Student: The target is a GYD domain-containing protein, and the site combines a helical stretch, a loop and a beta strand.

Target: MKFITLAKVRPGAWSRLTSELPAACYEGMKWAYVTYGQYDVAFEWEAKDLETANKVMKHMAGSDLLASETLVVASTLKEFGQV

Starting nanobody: EVQLQASGGGLVQAGGSLRLSCAASGSYDALVYSAWYRQSPGKERELVAKSVDGTTTYADSVKGRFTISNDAAKNTVDLQMNSLKPEDTAVYYCNAIYYIFRDGIEKFQFVWGQGTQVTVSS

Structure prediction before any mutation:
Amino acid sequence: MKFITLAKVRPGAWSRLTSELPAACYEGMKWAYVTYGQYDVAFEWEAKDLETANKVMKHMAGSDLLASETLVVASTLKEFGQV
Amino acid sequence: EVQLQASGGGLVQAGGSLRLSCAASGSYDALVYSAWYRQSPGKERELVAKSVDGTTTYADSVKGRFTISNDAAKNTVDLQMNSLKPEDTAVYYCNAIYYIFRDGIEKFQFVWGQGTQVTVSS
């Protein structure tokens, strides 16, 4: 199962972002993207089941992340052509 | 993207030394985090050593015996293990976070190497 977690980074913690990334110790974490808008970072990660995913979300709760939303990826859309 | 290959494990007598090496392949702009973990049978994986911004942190059980380091010329993250004990027997895993700036996108890749077995005989 694939997940996306959108998070805000605690003010003043950007210089420590890599040291405080909450998924550094989880094997299913794949990518983190720097974003603009309501959230500062988007994490892309995987888990075999929802029980494992719940454990990962608990581990992602860190002092450097505020407000987060976790989405389950339902499918991948193909690239849209211009029509 | 980046892949990690761990090596240097094996069988060693108590009091001996081993050096584990984790080699990166692929393209990246910076190594921003590196760590070694280990897992013994029947136990959860535990952090052994980590390096962030030149600051190293060690588990209490390995302080003074193990040293994490980077070799920029070889693109490796190494773990020097001295004064090995039977309790150090485990599968060892390297882990790293790479900063990548490509096509105007800032991103970080989280990468694990495959396990390498370390066995310390008494």
């Amino acid at each position: 199962m694939k997940f996306i977690t959108l998070a805000k980074v605690r003010p003043g913690a950007w210089s420590r972002l890599t040291s405080e990334l909450p998924a550094a110790c989880y094997e299913g974490m794949k990518w983190a993207y720097v974003t603009y808008g309501q959230y500062d970072v988007a994490f892309e990660w995987e888990a075999k089941d929802l029980e494992t995913a719940n454990k990962v979300m608990k581990h992602m709760a860190g002092s450097d992340l505020l407000a987060s939303e976790t989405l389950v990826v339902a499918s991948t859309l193909k690239e849209f052509g211009q029509v | 993207e980046v892949q990690l290959q761990a090596s240097g494990g094996g069988l060693v007598q108590a009091g001996g030394s081993l050096r584990l090496s984790c080699a990166a392949s692929g393209s990246y702009d910076a190594l921003v985090y590196s760590a070694w973990y280990r897992q013994s049978p029947g136990k959860e994986r535990e952090l052994v050593a980590k390096s962030v911004d030149g600051t190293t942190t060690y588990a209490d059980s390995v302080k003074g015996r193990f040293t994490i380091s980077n070799d920029a010329a070889k693109n490796t993250v190494d773990l020097q293990m001295n004064s090995l004990k039977p309790e150090d027997t485990a599968v060892y895993y390297c882990n790293a976070i790479y900063y990548i700036f490509r096509d105007g996108i800032e991103k970080f890749q989280f990468v694990w190497g495959q396990g390498t077995q370390v066995t310390v005989s008494s």

How do they meet?

Tutor: The binder's CDR3 runs along the strand, with E106, F108 and F110 making backbone hydrogen bonds to target V34, A32 and K30. All structures and binding effects here are computed predictions, not laboratory measurements.

Student: What does Y33F+F108R do to the binder?

Tutor: Predicted affinity is lower. Binder 33 moves from grazing target T18 to contacting A24, while 108 keeps its backbone bond but trades target T18 for W14. A charge may suit that spot less than a ring does.

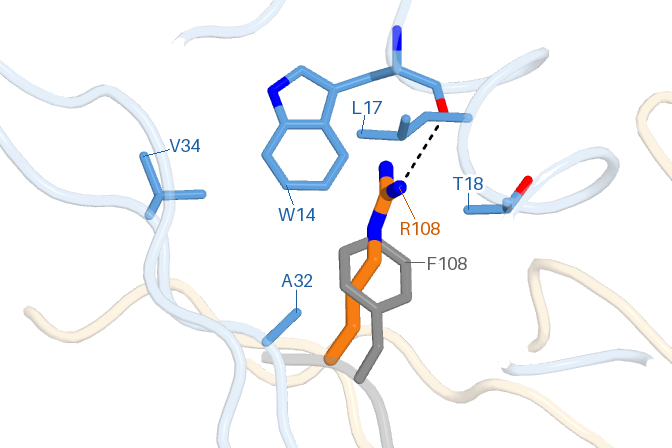
F108R by target W14, T18 and A32, with the old side chain gray, the new orange and target residues blue. Here and below, any dashes link polar atoms that lie close in one sampled model; the text follows the consensus of the predictions, so the two can differ.

Student: And V32H+N95V+I105V+F110I?

Tutor: This mutant is predicted to bind more tightly and becomes the parent for further substitutions. V95 gains a nonpolar contact with target P22, while I110 releases target A32 but keeps M29, K30 and W31. Binder 32 and 105 remain peripheral. Binder R45 gains packing and a hydrogen bond with target Y26, and F108 shifts from target T18 to W14. No substitution can be credited alone.

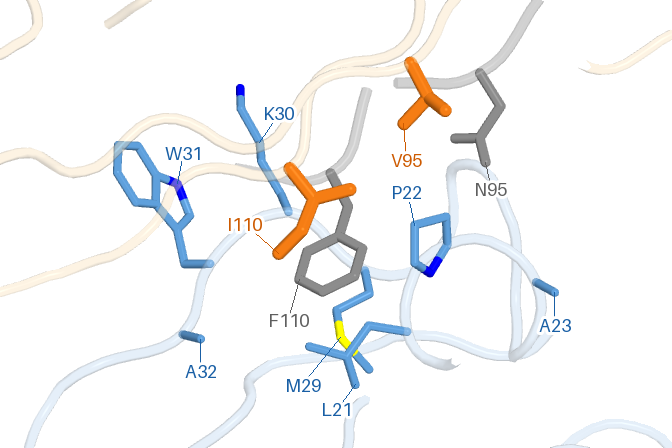
F110I and N95V among target P22, M29, K30 and W31.

Student: What about V105S+E106V?

Tutor: It is predicted to weaken binding greatly. The parent's V105 only brushes target Y33, but E106 pairs with the backbone of target V34. The mutant cannot be placed reliably, so its contacts are unknown.

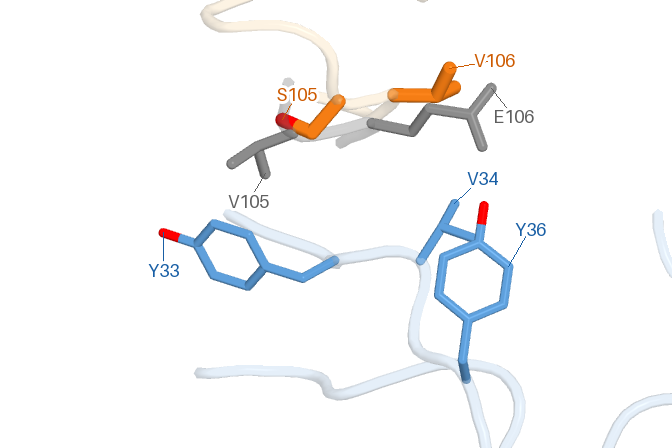
V105S+E106V laid onto the parent's pose, by target Y33, V34 and Y36.

Student: How does I100L+K107M fare?

Tutor: Predicted affinity is much lower. Both positions still touch target W31, and 107 still meets target Y33, so local contacts don't explain it. Farther away, binder R45 and F108 lose target Y26 and W14, respectively.

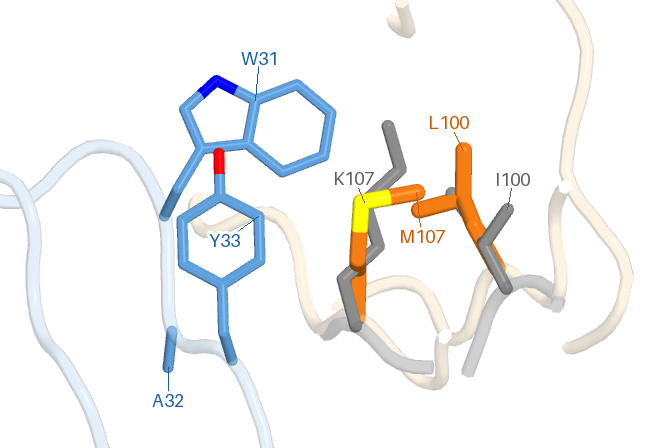
I100L+K107M beside target W31 and Y33.

Student: What happens with H32E+I110W?

Tutor: The predicted effect is negative. Binder 32 still skims target T18. Tryptophan adds target L21, A23 and A32 to isoleucine's contacts, but binder Y33 loses target P22 and R45 loses target Y26. The bulky ring may shift the binder at its neighbors' expense.

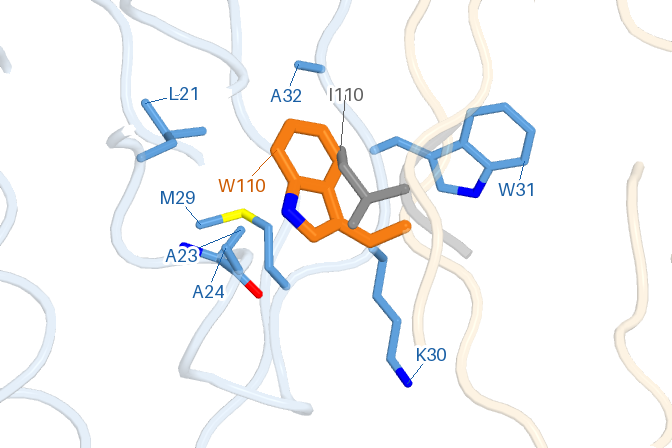
I110W amid target L21, A23, M29 and W31.

Student: And D53G+I110S?

Tutor: This mutant is predicted to bind much more weakly. G53 gives up a faint contact with target S15. S110 keeps the backbone bond and touches target P22, but stops packing against M29, K30 and W31, probably being too small and polar. A new salt bridge from binder K50 to target E20 doesn't compensate.

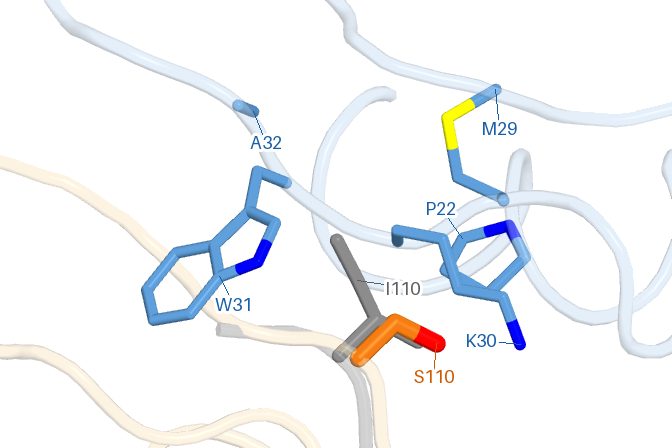
I110S near target P22, M29, K30 and W31.

Student: What does I97S+I110Y give?

Tutor: A far lower predicted affinity. Tyrosine adds target P22 and A32, but binder 97 and V95 both lose P22. That proline's nonpolar ring plausibly prefers isoleucine to serine at 97.

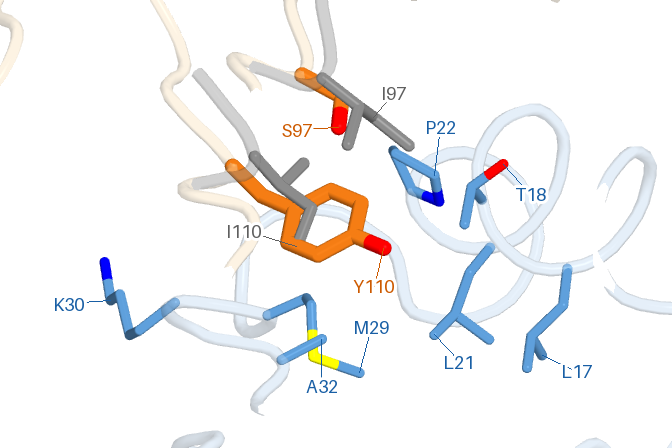
I97S+I110Y around target T18, P22 and M29.

Student: How about Q109W+I110F?

Tutor: The predicted effect is strongly negative. W109 keeps target W31 and adds K30, while F110 adds target P22 and A32. Yet V95 loses target P22 and R45 loses target Y26, so broader contact along the strand again comes with losses elsewhere.

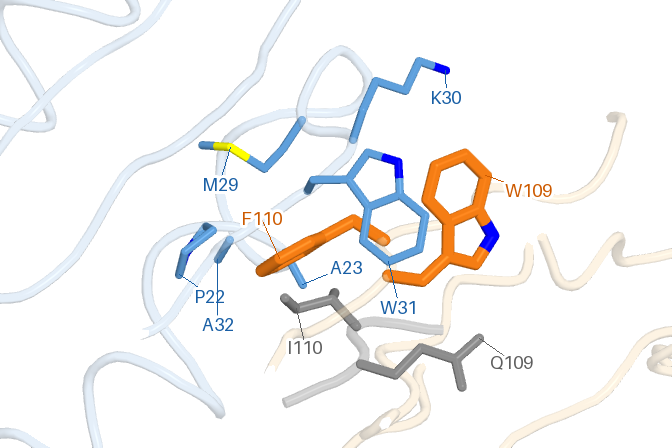
Q109W+I110F by target P22, K30 and W31.

Student: And H32V+F108Y?

Tutor: Predicted affinity is higher, making this the new parent. Binder 32 returns to valine and drops its light touch on target T18. Y108 keeps phenylalanine's contact with target W14 and backbone bond to A32. Its hydroxyl may suit a partly exposed position, but the contacts don't explain the gain.

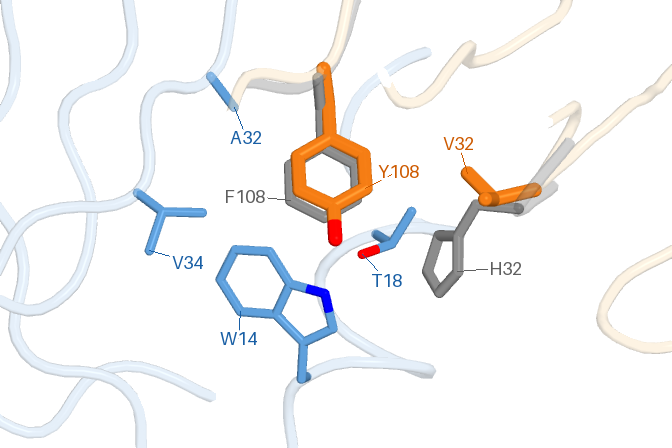
H32V+F108Y with target W14, T18 and A32.

Student: What comes of K50N+D53F?

Tutor: It is predicted to weaken binding sharply, leaving no dependable pose. In the parent, these CDR2 residues merely graze target S19 and S15. Two charges disappear, but the cause is unclear.

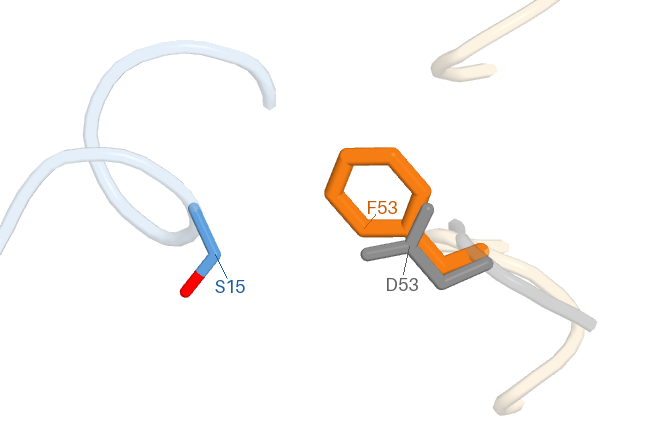
D53F beside target S15.

Student: What about V95N+I97V+E106R+I110F?

Tutor: Predicted affinity is much lower. Polar N95 and shorter V97 hardly reach target P22, which F110 now contacts, and R45 loses its hydrogen bond to target Y26. R106 retains the contacts with target V34. Looser packing against the helix is a plausible cause.

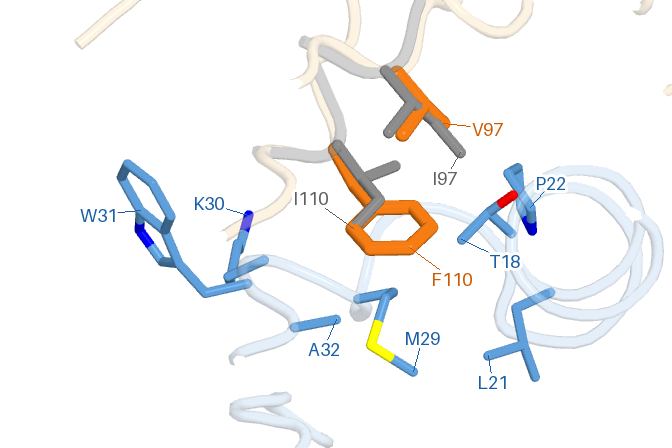
I110F and I97V near target T18, P22 and M29.

Student: And Y108D+I110R?

Tutor: The mutant is predicted to bind far more weakly and has no trustworthy pose. Charges replace side chains that rested against target W14, M29 and W31, where burying them is probably costly.

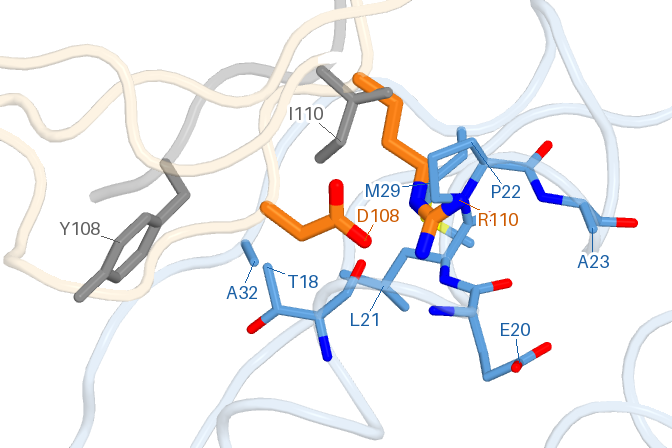
Y108D+I110R laid onto the parent's pose, near target T18, P22, M29 and A32.

Student: How does D53L+Y108W do?

Tutor: The predicted effect is strongly negative, and the binder's placement becomes uncertain. Tryptophan may be too large for tyrosine's place by target W14, or losing the aspartate near target S15 may matter.

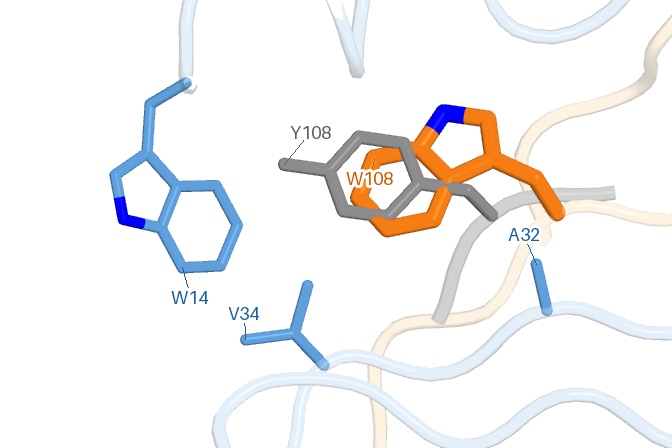
Y108W by target W14, A32 and V34.

Student: What does D53N+V95A do?

Tutor: It is predicted to weaken binding greatly. N53 no longer brushes target S15, and A95 loses target P22, presumably because alanine is too short. Binder Y108 also loses target W14.

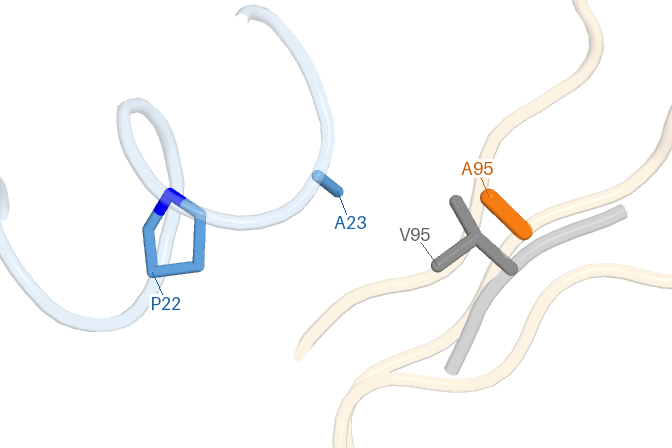
V95A near target P22 and A23.

Student: And V52I+E106T+Y108R+I110Y?

Tutor: Predicted affinity is far lower, with no reliable pose to inspect. The parent's V52 only skims target S15 and S19, but the other three pair with the target strand, so changing them together may unsettle that pairing.

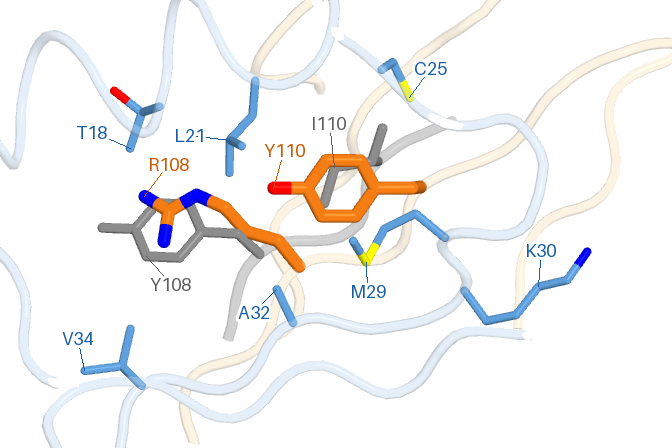
I110Y and Y108R among target T18, M29, K30 and A32.

Student: What about Y33Q+I110K?

Tutor: This mutant is predicted to bind much more weakly and cannot be positioned confidently. It removes the binder ring lying against target S19 and P22, and puts a charge where isoleucine met target M29 and W31. Both may cost nonpolar packing.

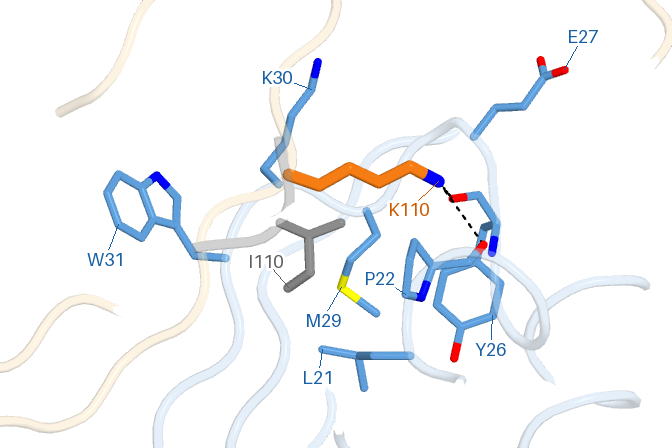
I110K amid target P22, M29, K30 and W31.

Student: Which design is best overall?

Tutor: The one carrying N95V+I105V+F108Y+F110I relative to the start. Its predicted affinity is much higher, and its interface is confidently modelled.

Final nanobody: EVQLQASGGGLVQAGGSLRLSCAASGSYDALVYSAWYRQSPGKERELVAKSVDGTTTYADSVKGRFTISNDAAKNTVDLQMNSLKPEDTAVYYCVAIYYIFRDGVEKYQIVWGQGTQVTVSS

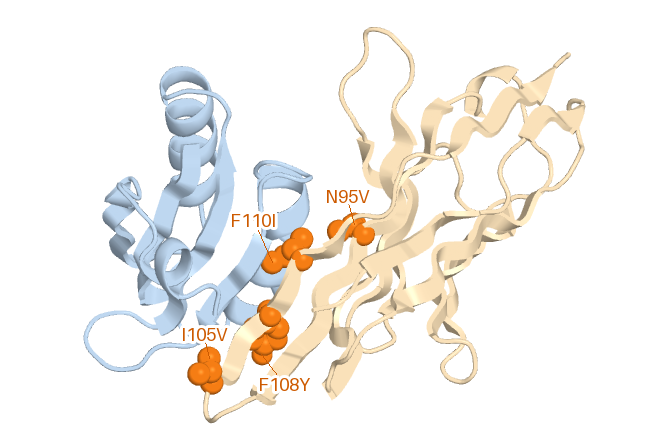
The final complex, with the target pale blue, the binder pale orange and side chains differing from the start as orange spheres.

Student: So what does this target want from a binder?

Tutor: The predictions favor a CDR3 that pairs with the target strand through the backbones of 106, 108 and 110. They favor tyrosine at 108 against target W14, isoleucine at 110 against target M29, K30 and W31, and branched nonpolar V95 and I97, alongside binder Y33, over target P22. Binder I100, K107 and Q109 cover target W31, while framework R45 and W112 hold target Y26 and E27, with R45 forming a salt bridge to E27.

They disfavor charges at 108 or 110, serine or aromatic rings at 110, and smaller or polar residues at 95 and 97. Every mutant replacing binder D53 also fares poorly, despite its faint contact. Because substitutions always come in groups, these preferences are inferences, but they suggest that fitting helix, loop and strand together matters more than enlarging any one contact.